# Editing a nanobody against a tail collar domain

The starting design is a 121-residue nanobody (VHH) that sits across a helical patch and the C-terminal loop of a tail collar domain from Rivihabitans pingtungensis.

Target sequence: MEAFIGTIMPWAGNYVPQGWLACDGATYSFMQQSQFQALYAVIGNTYGGSSAAQTFAVPDLRGRVPMGAGNALRPGTVTTLSVGAGTTQLPALAVNYIICYNGLFPMRDD

Starting nanobody: QVQLQESGGGLVQAGGSLRLSCTYSGQTSDVIAFGWFRQAPGKERETVATILKKGTFTQYADAVKGRFTISRDNAKDTVYLEMNSLKPEDTAVYYCASGERTDTIRRKYNWGQGTQVTVSS

Predicted starting complex, target first:
């Protein structure tokens, strides 16, 4: 089953699968790299890049926790979370995140 | 708001061809893609083909690959569906839709009224 273009998922493999990009904040040209045109159509400049430069960026999830977006925190917002007082530490496990650029275009009726 | 109007439907014999047109107007600056969908009686509406408003990306449902071609003429504000080698199974109401990028999670679609395609055996 193909993933929808724009799908983000955690990935434990040693290399990014064909059709996916690492969520490392990298910038891509949707004019010079036509394979990314559909991903750009889905995510636009939400995570960076400039339409004037004909570029866009993938999310940068390195060292970050993804969280649900909404009216208070719009997609693409980088924020910090307060946990406890003083020097509170939370156990965490780093995994890579990847985003699909080659799959089903998400055009669905409602 | 984007307005969409389909045309070109009709009755055709199996093996025949039709070309559907979808003329769009209104505020199109946020439109990123167009699609053709179809709905046969008693069935769910399904995606037939998708084209970006800009660029070269197209995508087709498996059932129509090799037989249907989606295209656009941005100078005429028109999207086309060339349908060849038509089969009775292609009988449906065909809808054009536009998709727009928004800041919200859902992609907003604007729909046409549909055009009937009937393929006789």

Numbering is sequential along each chain, without an antibody scheme. Binder Ile32, Leu52, Thr56, Phe57 and Arg101 meet the helical patch around target Gln37 and Ala41. Binder Ala33, Thr50, Leu52 and Phe57 gather around target Phe105, while binder Tyr109 and the framework's Phe37, Arg45 and Trp111 receive the stretch from target Pro106 to Asp109.

All structures and outcomes here are computed: each verdict comes from a prediction of the interface, with no assay behind it.

## Candidate 1: A33V, L52I and G55E

Binder Ala33 rests on target Phe105, Leu52 covers target Gln37, Ala41 and Phe105, and Gly55 grazes Gln37. Together the edits are predicted to be strongly deleterious. No reliable pose emerges; the new β-branched side chains may crowd Phe105, but the glutamate could also be responsible.

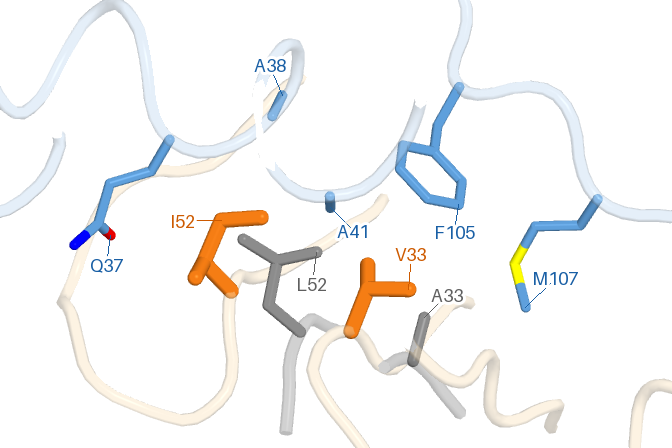
L52I and A33V near target Gln37, Ala41 and Phe105, with old side chains gray, new ones orange and target residues blue. Each close-up shows one of several predicted models, with close polar atoms joined by dashes; the text counts only contacts that most of the models share.

## Candidate 2: I32L, R101I and D103N

Binder Ile32 touches target Ala41, Arg101 hydrogen-bonds to the target backbone at Tyr40 and Ala41, and Asp103 forms a salt bridge with target Arg74. This candidate underperforms the start in silico. Its placement is uncertain, but isoleucine cannot supply arginine's hydrogen bonds and asparagine lacks aspartate's charge, so lost polar contacts are a plausible cause.

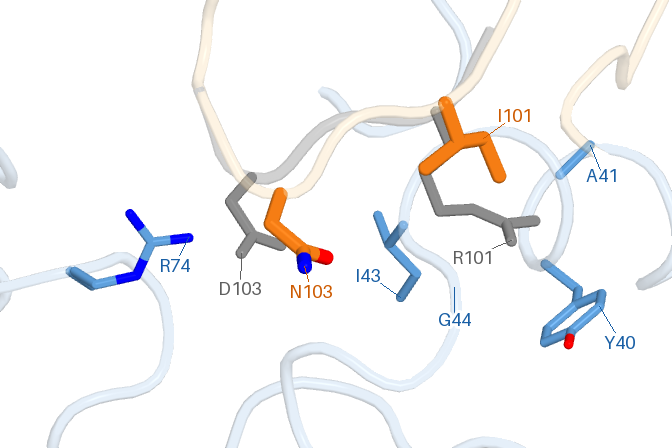
R101I and D103N beside target Tyr40, Ala41 and Arg74.

## Candidate 3: L52P and Y109F

Binder Leu52 bridges the target's helix and Phe105, while Tyr109 hydrogen-bonds to the backbone of target Pro106 and Arg108. In silico, the pair underperforms by a wide margin. The complex is poorly defined. Proline may distort CDR2, and phenylalanine keeps a bulky ring without its hydrogen-bonding hydroxyl.

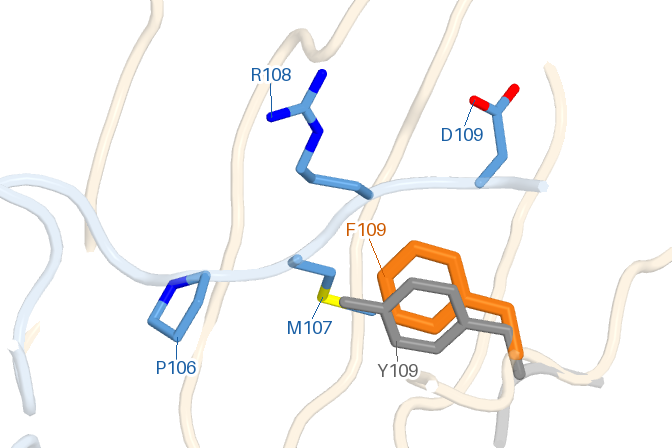
Y109F laid onto the earlier design's pose, beside target Pro106 through Asp109.

## Candidate 4: Q59T and Y109E

Binder Gln59 hydrogen-bonds to the target backbone at Gly103 and Phe105, as Tyr109 does farther along that loop. The predicted effect is severely deleterious. With no dependable pose, the cause is conjecture: threonine may fall short of the backbone, and glutamate may repel target Asp109.

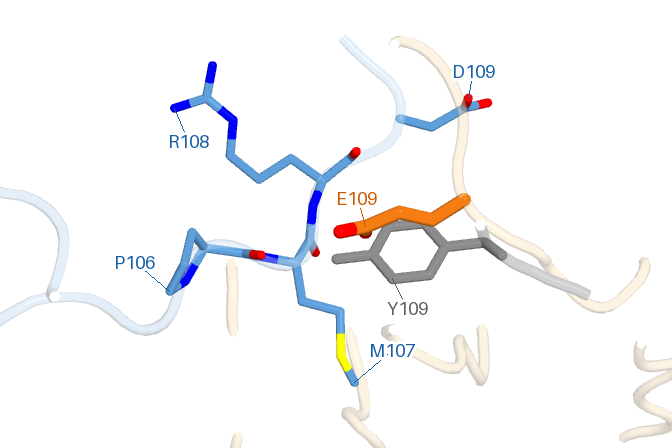
Y109E with target Pro106, Met107, Arg108 and Asp109.

## Candidate 5: F57W and Y109H

Binder Phe57 lies against target Ile5, Ala38 and Phe105, and Tyr109 runs alongside target Pro106 to Asp109. This candidate outperforms the start in silico and becomes the best design so far, so both edits carry forward.

Trp57 keeps the old packing and adds a backbone hydrogen bond to target Gln37, whereas His109 makes no persistent contact. Binder Ile32 now reaches target Phe105, and Gln59 stops packing against target Leu104. The larger indole may seat CDR2 better, though its contribution is not isolated.

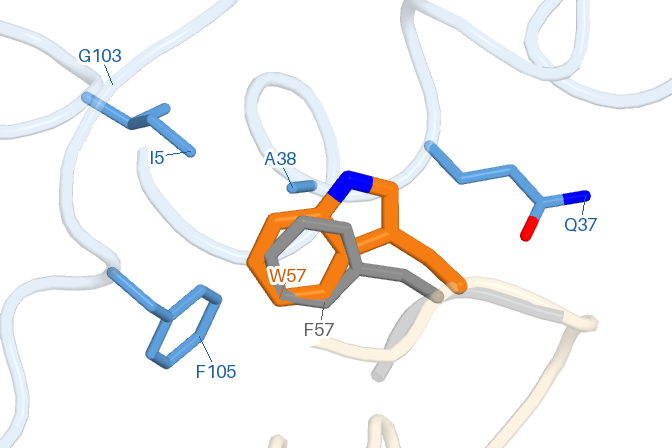
F57W among target Ile5, Gln37, Ala38 and Phe105.

## Candidate 6: R107E and K108D

Binder Arg107 forms a salt bridge with target Asp110, which binder Lys108 only brushes. Reversing both charges is predicted to be deleterious relative to candidate 5. The bridge disappears, and the new carboxylates merely skim target Arg108. They probably suit the target's acidic terminus poorly.

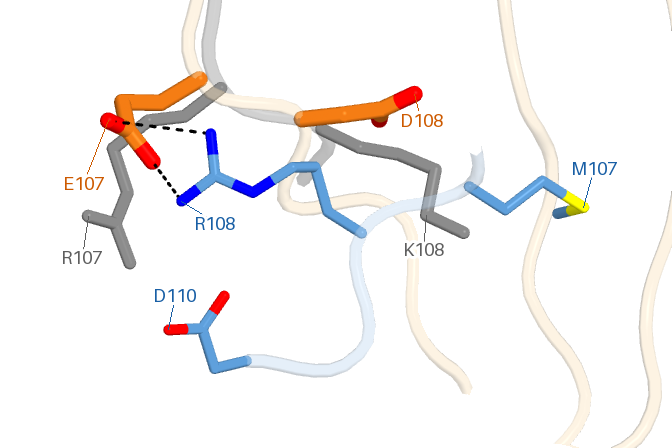
R107E and K108D near target Met107, Arg108 and Asp110.

## Candidate 7: F34M, G55R and R101Y

Binder Phe34 and Gly55 make glancing contact with target Met107 and Gln37, respectively, while Arg101 hydrogen-bonds to the target helix. The combination heavily underperforms in silico and cannot be placed with confidence. One likely problem is that tyrosine cannot reproduce the way a guanidinium group engages neighboring backbone carbonyls.

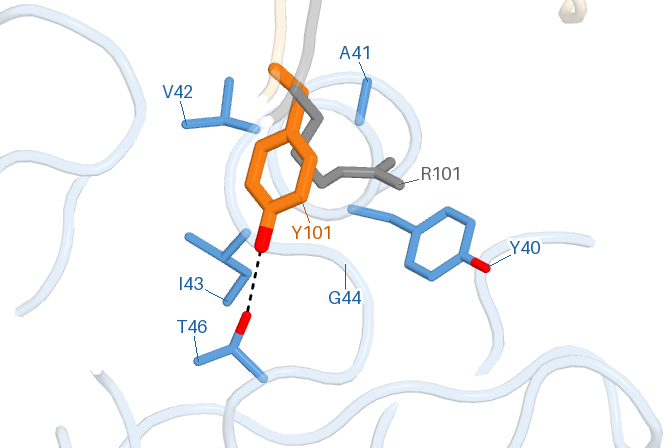
R101Y beside target Tyr40, Ala41, Val42 and Gly44.

## Candidate 8: F34W, G35S and K108G

Binder Phe34 and Gly35 sit at the fringe of target Met107, and Lys108 at the fringe of target Asp110. These edits are predicted to be deleterious. Ser35 gains packing against Met107, but Trp34 finds no lasting partner and Gly108 only grazes target Asp109 and Asp110. Losing a positive charge near those acids, or fitting tryptophan into the nanobody's fold, may outweigh the gain.

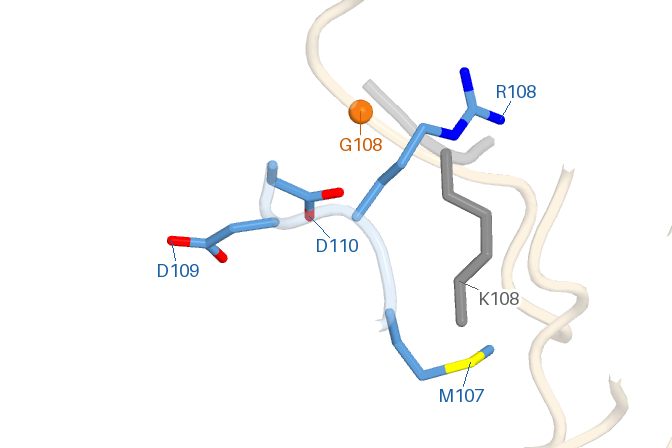
K108G with target Met107 through Asp110.

## Candidate 9: L52K and D103G

In the best design so far, Leu52 contacts target Gln37, Ala38, Ala41 and Phe105, and Asp103 just reaches target Pro75. A large deleterious effect is predicted. No convincing pose is found. Burying lysine's charge in a mostly nonpolar site is probably costly, and glycine may also loosen CDR3.

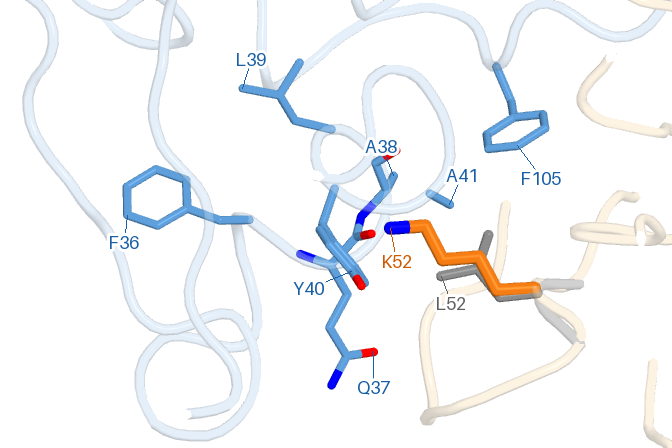
L52K laid onto the earlier design's pose, among target Gln37, Ala38, Ala41 and Phe105.

## Candidate 10: T50E and G55H

Binder Thr50 supports target Phe105, and Gly55 lies just within reach of target Gln37. This pair greatly underperforms candidate 5 in silico, and its binding mode is unresolved. A carboxylate against the phenyl ring is likely unfavorable, and the CDR2 turn may depend on glycine's backbone freedom.

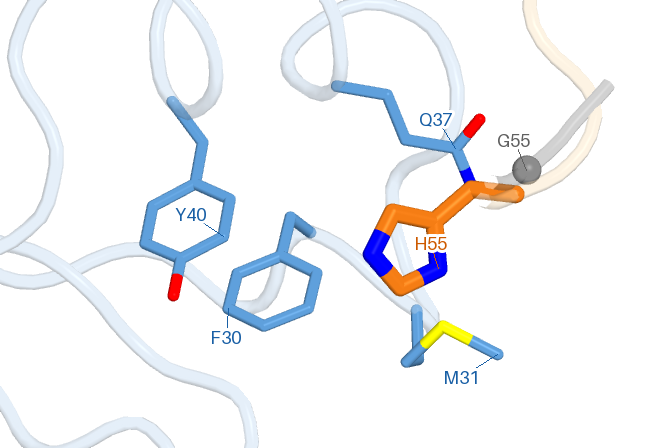
G55H near target Phe30, Met31, Gln37 and Tyr40.

## Candidate 11: I32V and A33R

Binder Ile32 and Ala33 both contact target Phe105, with Ile32 also touching target Ala41. The edits are predicted to be highly deleterious. There is no trustworthy pose to inspect, but arginine seems too long and charged for alanine's niche, and valine offers less packing surface than isoleucine.

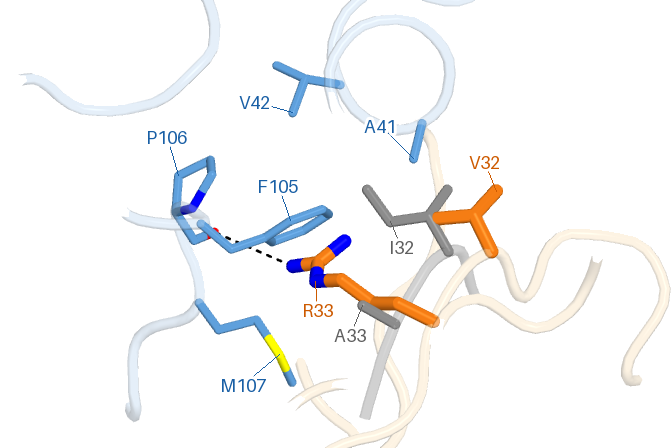
I32V and A33R beside target Ala41, Phe105 and Met107.

## Candidate 12: S98R and R107F

Binder Ser98 lightly touches target Met107, and Arg107 pairs with target Asp110. In silico, the candidate underperforms the best design so far. Binder Arg98 lands close to target Arg108, while Phe107 only brushes the target's terminus. Repulsion between the arginines and loss of the salt bridge may both contribute.

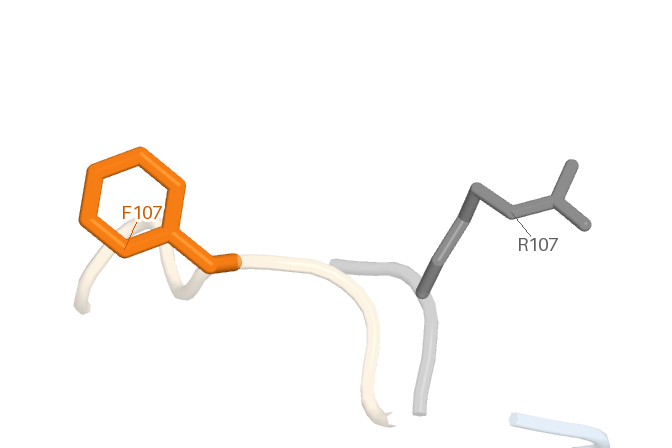
R107F with the old binder laid onto the new pose and no target residue close enough to draw.

## Candidate 13: A33F, R107T and K108D

Binder Ala33 abuts target Phe105; Arg107 forms its salt bridge with target Asp110, which Lys108 grazes. This set is predicted to be strongly deleterious.

Phe33 contacts target Phe105 and Met107, and binder Thr47 and Thr50 also reach Met107. Thr107 packs against target Arg108 and makes a backbone hydrogen bond to it, while binder Asp108 has no stable partner. However, binder Ile32 loses target Ala41 and Phe105, and Leu52 loses target Ala38. The added ring may wedge the nanobody away from the helix, so new contacts need not mean a better fit.

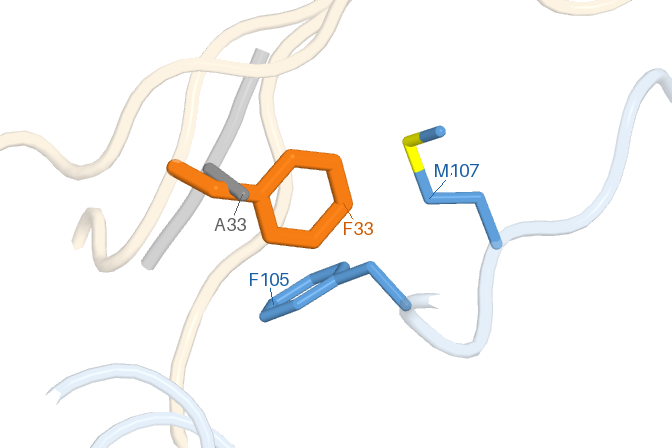
A33F with target Phe105 and Met107.

## Candidate 14: T50M, L52M and W57F

Binder Thr50, Leu52 and Trp57 all touch target Phe105, and the latter two also engage the target helix. The candidate underperforms dramatically in silico, with no well-defined pose. Since the start accommodates Phe57, the long, flexible methionines are the likelier cause, although undoing the tryptophan may add to the cost.

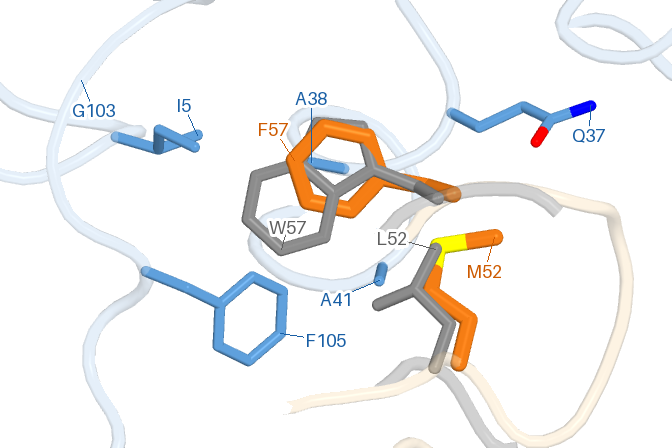
W57F and L52M among target Ile5, Gln37, Ala38 and Phe105.

## Candidate 15: L52V and T104I

Binder Leu52 spans target Gln37, Ala38, Ala41 and Phe105, whereas Thr104 has no consistent target contact. The pair is predicted to be strongly beneficial, and both edits join F57W and Y109H in the best design so far.

Val52 packs only against target Gln37 and Ala38, Ile104 still lacks a steady partner, and binder Arg101 gains packing against target Val42. These contacts do not readily explain so large a gain. A shorter side chain at binder position 52 might let neighboring loops settle, but neither edit is tested alone.

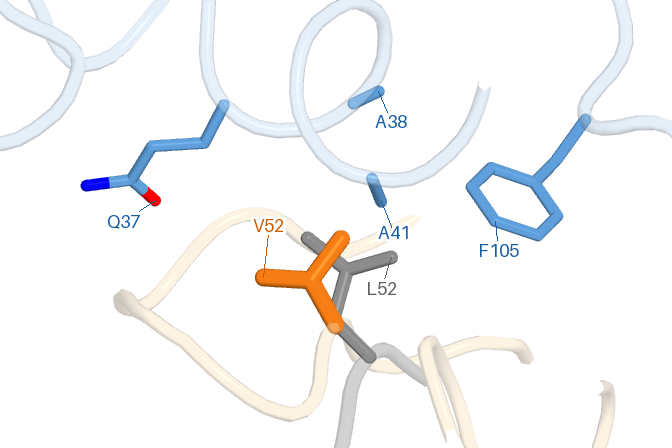
L52V beside target Gln37, Ala38, Ala41 and Phe105.

## Candidate 16: G99L, R107A and H109S

In candidate 15, binder Gly99 grazes target Met107, Arg107 has lost its salt bridge and only skims target Arg108, and His109 leans on that same Arg108. The new candidate outperforms that design in silico, and all three edits are kept.

Leu99 packs against target Met107 and Arg108, Ala107 makes a backbone hydrogen bond to Arg108, and Ser109 hydrogen-bonds to that residue's backbone. Binder Thr50, Lys54 and Ile104 gain contact with target Met107, Tyr40 and Pro75, respectively, while Arg101 gives up its packing against target Val42. Leucine plausibly fills a gap while the smaller side chains let the target's loop approach.

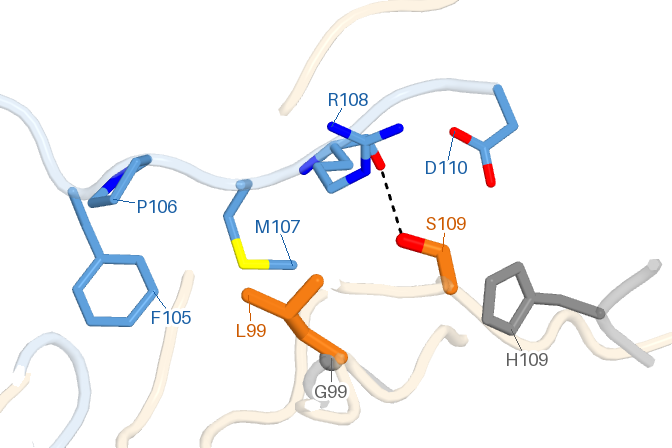
G99L and H109S near target Met107 and Arg108, with the old binder laid onto the new pose.

## What this target wants from a binder

Candidate 16 is the best design overall. Carrying L52V, F57W, G99L, T104I, R107A and Y109S, it far outperforms the start in silico, with a confidently predicted interface.

Final nanobody: QVQLQESGGGLVQAGGSLRLSCTYSGQTSDVIAFGWFRQAPGKERETVATIVKKGTWTQYADAVKGRFTISRDNAKDTVYLEMNSLKPEDTAVYYCASLERTDIIRAKSNWGQGTQVTVSS

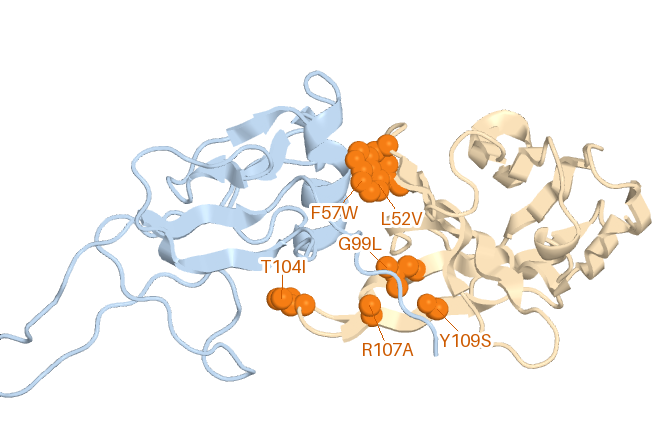
The whole final complex, with the target pale blue, the binder pale orange and side chains that differ from the start as orange spheres.

The predictions favor a close-fitting, largely nonpolar surface for target Phe105 and Met107: small Ala33, compact Thr50, aromatic Phe37 and Trp57, and aliphatic Leu99. Against the target helix, they favor Ile32 and a short Val52, with Arg101 donating hydrogen bonds to the target backbone and Thr56 and Trp57 making backbone hydrogen bonds to target Gln37.

Along the target's C-terminal loop, the favored design hydrogen-bonds through Gln59 and the small Ala107 and Ser109, while framework Arg45 and Trp111 hold target Asp109. Binder Ile104 adds packing against target Arg74 and Pro75.

The predictions disfavor designs with bulk at binder position 33, charged or long flexible side chains at 50 or 52, arginine at 98, acids at 107 and 108, or replacements for Gly55 or Arg101. Because every edit comes with others, these preferences are inferred from combinations.